# Side-chain recognition between a nanobody and a fatty-acid binding protein

The target is an arthropod protein containing a cytosolic fatty-acid binding domain.

Target sequence: MSFVGKWKLTTQENFDDYMKAIGVGMANRMLAKAATPQVEYTVAGDNWTIVTTGLKDTTAKFKVGVEQDDETTDGRKVKTVYTLESPTKLVQKEKWDGKEATLIREVNGDELKVTITLDAVVCTRNYKRV

Starting nanobody, numbered sequentially along the chain: QVQLQESGGGLVQAGGSLRLSCAASGTIINSYTTGWYRQAPGKERELVASITVDGILIYADSVKGRFTISRDNAKNTVYLQMNSLKPEDTAVYYCAVHRAFRYLFVDEEDYWGQGTQVTVSS

Co-folded model of the target and the binder:
């Protein structure tokens, strides 16, 4: 499975704009921009686990195709669903307070690109396999 | 009422050192993420260094190896040791305390000091 393993954040664009849009305060936005979190994917059939280590350690567990309640790293309570569109493309939709964000995760070899879209804001976070 | 008092700024020649202090009152700083930020004329405020509630240290790339953040919980004080100062470090330095990355504190603001000027001459 192309997602499985550990990934380290390398570059990002428009992350401050995305964080403003979801209500993150100025000090936390500056901290998050300076952080280089690591993520680890583990997969057992349709059951996925994504562990993030960085400013705030989080664990996301989900079954592909099943909408669930969750809490985001920044503390939003959301409804979220993950769809595996191909072996290398995982699409997440999360909804809260009448809003919807789409997170597209794409693996290309040793590179993982996460594209987050909320309204007019498009944020990109790029990771390298470690 | 939370208050932050910065001290230790001033004029120093390039290559010199300064130690900034931030004394907190009205709260206990070990329950917050604390840090130092700076703003040069005509520029946006930027992170310099931070220490999380869990003790994780974060530094801007431009200051790594030269600056050290520390916290003295008994004195309710955060420090920034600045060594090998460069003219580019010239800025107003602000202390800040804030809750960790959490949406449920939307109504709870970050707390900022008034700032202390650091000027590094060439």

All structures here are computed, so every effect on binding is a prediction rather than a measurement.

Design 1. S50E/Y103W/L104S pushes predicted binding sharply downward. In the starting nanobody, Y103 in CDR3 forms a backbone-to-backbone hydrogen bond with target D74 and rests against target G75 and R76. Binder S50 and L104 only graze target L31 and G75, respectively. The variant cannot be placed reliably, so its contacts offer no explanation, and no single substitution can be blamed. The starting nanobody remains the parent sequence.

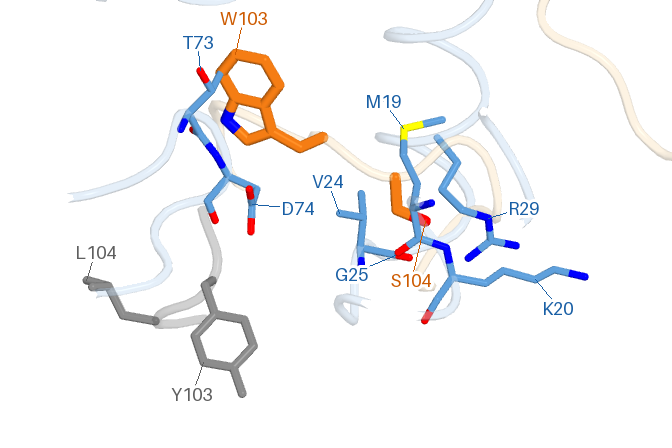
Y103W and L104S laid onto the starting pose near target V24, T73 and D74, with old side chains gray, new ones orange and target residues blue. These views use one predicted model apiece and draw its polar contacts as dashes; some don't hold up in repeat predictions, and the text doesn't count them.

Design 2. I29V/H98Y/A100F improves predicted binding. Binder Y98 keeps the histidine's contacts with the helical target residues A27, N28 and L31, but gives up its hydrogen bond to N28. Where A100 hardly reaches target N28, F100 lies against target L31, L55 and K56. Binder position 29 makes no persistent contact in either form. Elsewhere, binder Y37 and Y103 gain hydrogen bonds to the target's A27 backbone and D97, respectively. Burial of nonpolar surface by F100 is a plausible cause, though the substitutions are not tested separately. All three enter the parent sequence.

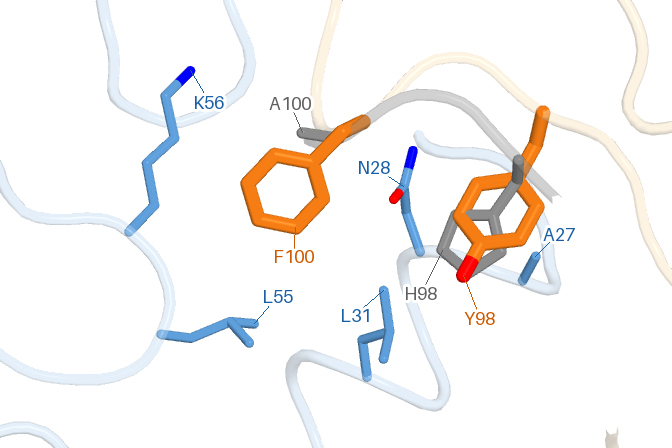
H98Y and A100F beside target A27, N28, L31, L55 and K56.

Design 3. Y103G leaves predicted affinity for the target about as it is. Binder Y103 bonds to target D74 and D97 and contacts G75 and R76, whereas glycine only brushes G75. The neighboring binder residue L104 now meets target R76, which may offset the loss. The parent sequence keeps its tyrosine.

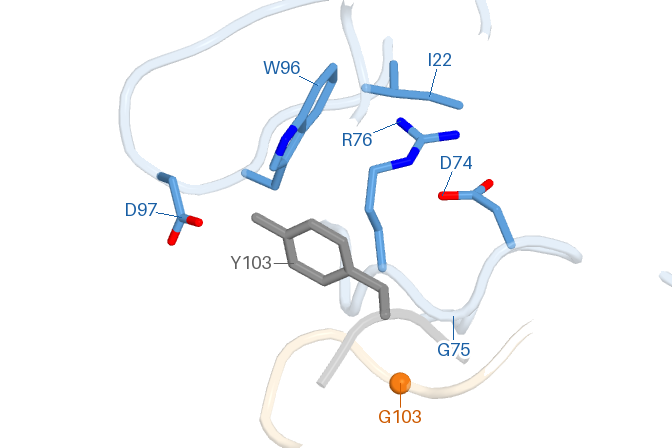
Y103G near target D74, G75, R76 and D97.

Design 4. Y98N/R99S/R102H drives modeled binding far downward. In the parent sequence, Y98 covers target A27, N28 and L31, the R99 backbone bonds to target N28, and R102 skims target D74. No dependable pose emerges for the variant. Loss of the ring at position 98 may matter, but its effect cannot be separated from the other two substitutions. None is kept.

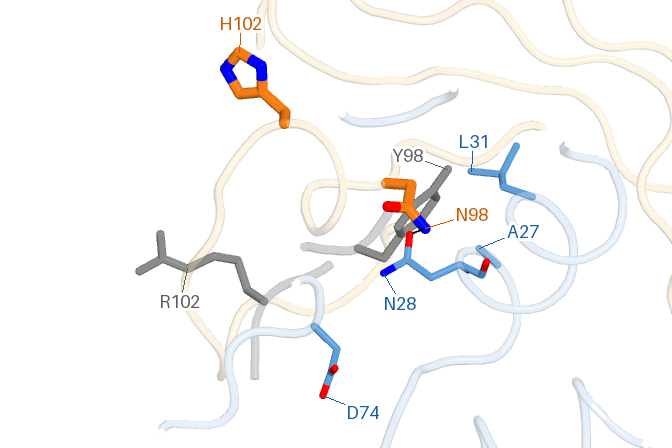
Y98N and R102H with target A27, N28, L31 and D74.

Design 5. Y98F/R99N/Y103G has essentially no effect on predicted binding. Binder F98 covers the same target residues as the tyrosine, N99 retains the backbone bond to target N28, and G103 loses steady contact. The pose shifts, bringing binder F100 against target A32 and taking binder F101 off target L55. In this combination, neither the hydroxyl at 98 nor the arginine side chain at 99 appears essential. The parent sequence is unchanged.

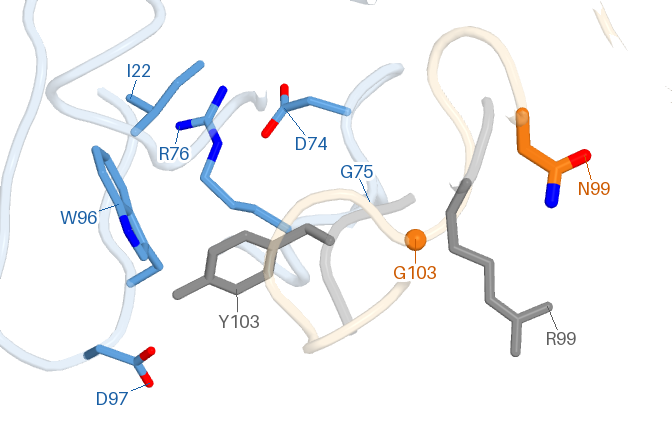
Y103G and R99N, shown with target D74, G75, R76 and D97.

Design 6. With I58F, computed affinity for the target improves. Both side chains at this CDR2 position contact target L31 and L55, a leucine from a helix and another from a loop. Binder framework residue L47 also gains contact with target A34. The broader phenyl ring probably covers this nonpolar patch more fully without burying a polar group. F58 joins the parent sequence.

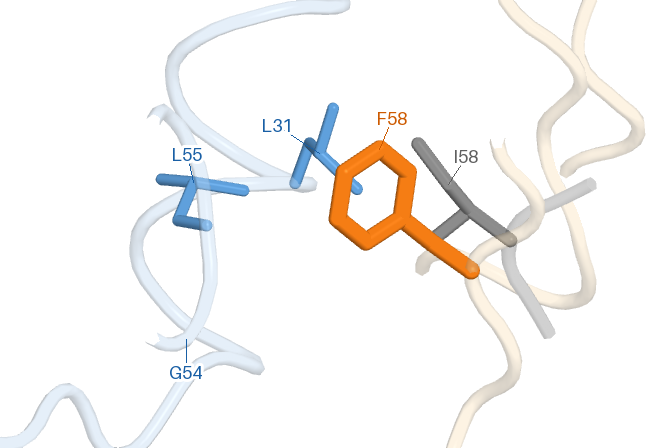
I58F beside target L31, G54 and L55.

Design 7. R99Q/F100L/D110W sends predicted binding steeply downward. In the parent sequence, the R99 backbone bonds to target N28, F100 contacts target L31, L55 and K56, and D110 hydrogen-bonds to the backbone of target M26 and A27. A carboxylate suits the exposed amide groups at the start of a helix, and tryptophan cannot accept such bonds. Leucine also offers less surface than phenylalanine. Either loss could contribute, but the variant has no trustworthy pose to show this. The design is dropped.

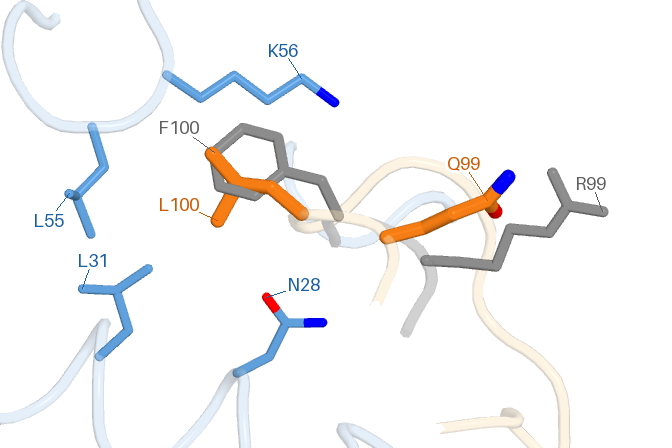
F100L and R99Q near target N28, L31, L55 and K56.

Design 8. S50P/F100Y/F101Y greatly weakens modeled binding. Binder P50 meets target L31 more fully than serine does, and Y100 keeps the phenylalanine's contacts while adding hydrogen bonds to the backbone of target L55 and K56. Binder Y101 gains target T73 but loses V24, L55, D74 and its backbone bond to K56. The salt bridge between binder E44 and target K33 also disappears. New hydrogen bonds may fail to repay the disturbed packing and the cost of removing hydroxyls from water, and proline may strain the binder's backbone. The parent sequence stands.

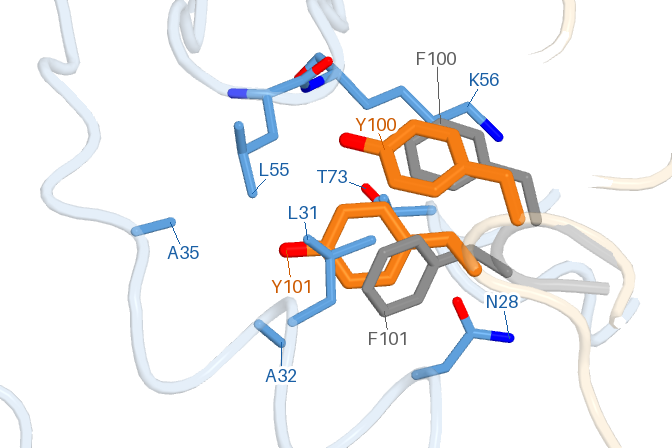
F101Y and F100Y among target N28, L31, A32, L55, K56 and T73.

Design 9. With F101D, predicted affinity for the target weakens severely. Binder F101 nestles among target V24, N28, A32, L55, K56 and D74, with backbone bonds to N28 and K56. Aspartate keeps only the bond to K56. The pose shifts, and binder Y103 loses its backbone bond to target D74. The likely cause is the loss of a large hydrophobic contact, perhaps compounded by a negative charge near that acidic target residue. F101 is retained.

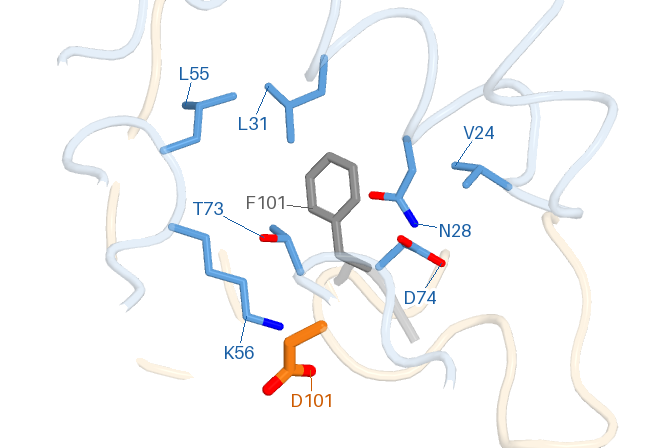
F101D with target V24, N28, L55, K56 and D74.

Design 10. T52R pushes computed binding upward. Binder T52 in CDR2 has no lasting contact with the target, and arginine only just reaches target L55. Elsewhere, binder R45 gains contact with target M26, while binder F101 loses its backbone bond to target K56. These small changes do not clearly explain the gain. R52 enters the parent sequence.

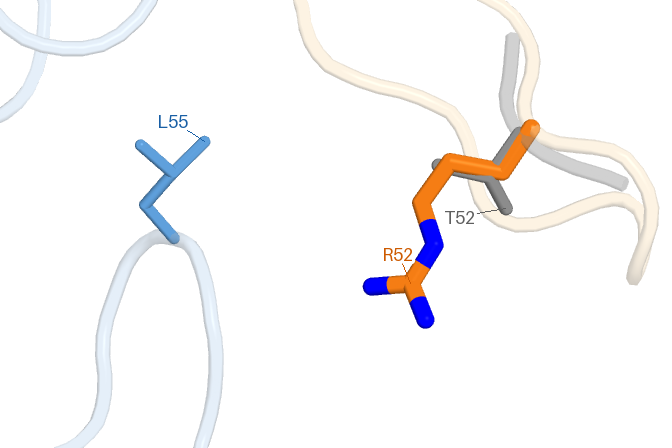
T52R near target L55.

Design 11. F58Y weakens predicted binding. In the current parent sequence, F58 lies against target L31, A34, A35 and L55. Tyrosine keeps the first three and hydrogen-bonds to the backbone of both alanines, but loses L55. Satisfying the hydroxyl may draw the ring away from that leucine, trading useful nonpolar contact for bonds that water could supply anyway. F58 stays.

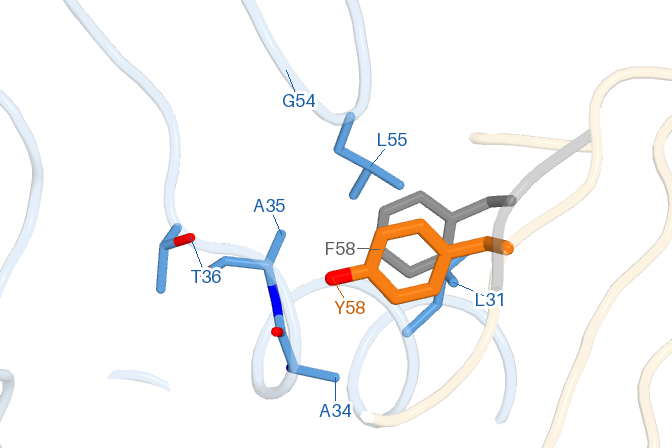
F58Y beside target L31, A34, A35 and L55.

Design 12. R99N leaves expected affinity for the target much as it is. Both residues bond to target N28 through the binder's backbone, which probably explains why the side chain can change, as it also does in design 5. The substitution is not carried forward.

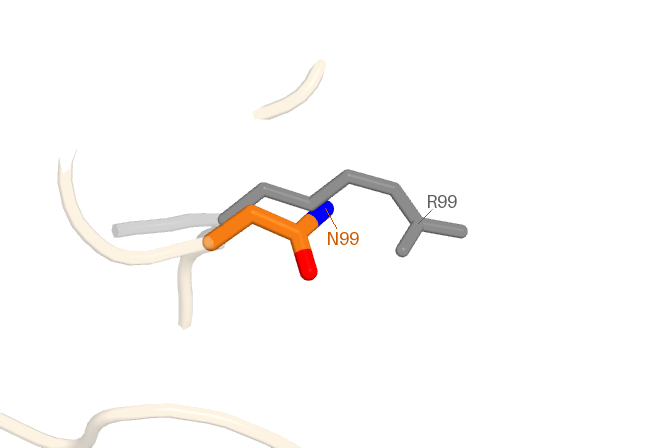
R99N, with no target residue near enough to be drawn.

Design 13. Y103G, now made in the parent sequence carrying R52 and F58, moves predicted binding in neither direction to speak of. The tyrosine's backbone bond to target D74 and its contacts with G75 and R76 give way to glancing contact with D74 and G75. Binder L104 again meets target R76, and here target I22 too, supporting the idea that it compensates. Y103 remains.

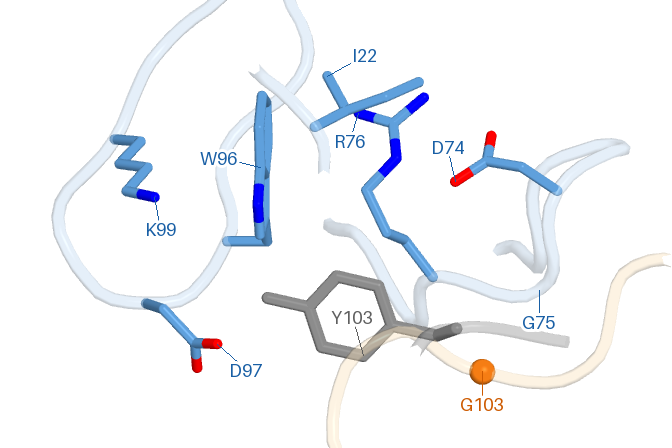
Y103G near target I22, D74, G75 and R76.

Design 14. F101A weakens modeled binding. Binder F101 contacts target N28, L31, A32, L55 and D74 and bonds through its backbone to N28, whereas alanine makes only a backbone bond to target K56. Since alanine adds no charge, the ring itself appears to matter. The larger loss with aspartate suggests an added penalty for charge, although that design has a different parent sequence. F101 is kept.

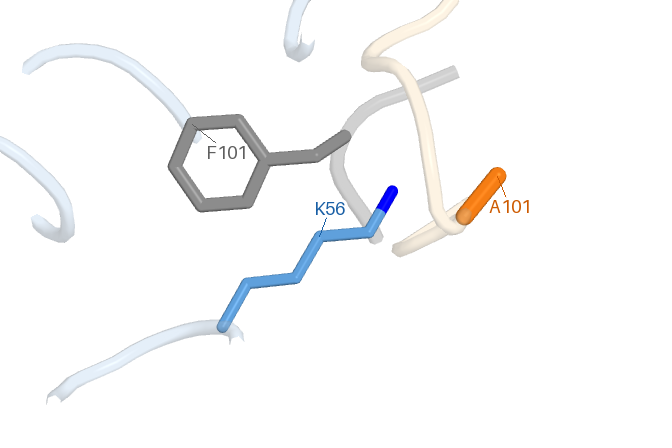
F101A near target K56, with the old binder laid onto the new pose.

Design 15. With R102P, predicted affinity for the target stays about the same. Both residues lightly touch target N28 and D74, and proline also grazes G75. Binder F101 exchanges target L31 and A32 for V24, while binder Y103 loses its bond to target D74 and meets E71. This stretch of CDR3 seems to tolerate some rearrangement. The substitution is not adopted.

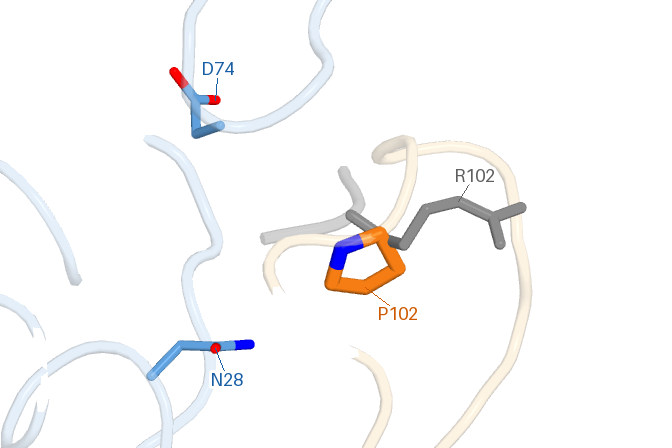
R102P beside target N28 and D74.

The best sequence overall is design 10, which carries I29V/T52R/I58F/H98Y/A100F. It is predicted to bind far better than the starting nanobody, and its interface is modeled with confidence.

Final sequence: QVQLQESGGGLVQAGGSLRLSCAASGTIVNSYTTGWYRQAPGKERELVASIRVDGILFYADSVKGRFTISRDNAKNTVYLQMNSLKPEDTAVYYCAVYRFFRYLFVDEEDYWGQGTQVTVSS

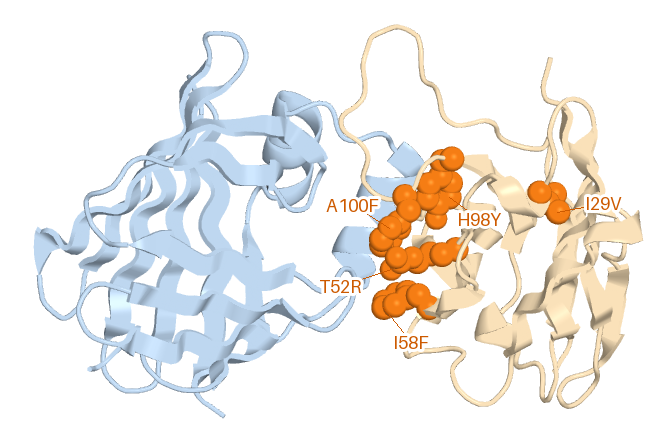
The whole final complex, with the target pale blue, the binder pale orange and side chains that differ from the start as orange spheres.

For this target, the predictions favor aromatic side chains over the helical surface around target L31 and the loop around target L55. At binder positions 58 and 101, single substitutions support phenylalanine. An aromatic residue at 98 and phenylalanine at 100 are also favored, though only on evidence from combined substitutions. Arginine at 52 is preferred to threonine for reasons the contacts leave unclear.

Around this core, the modeled binder uses D110 to bond to the backbone of target M26 and A27, and E44 to pair with target K33. Its framework residues Y37, R45, L47 and W112 cover the target helix. None of these is tested alone. Binder positions 99, 102 and 103 appear more permissive, accepting asparagine, proline and glycine, respectively. The predictions argue against a small or acidic residue at 101, and against adding a hydroxyl that gains hydrogen bonds at the expense of nonpolar contact, most clearly at 58.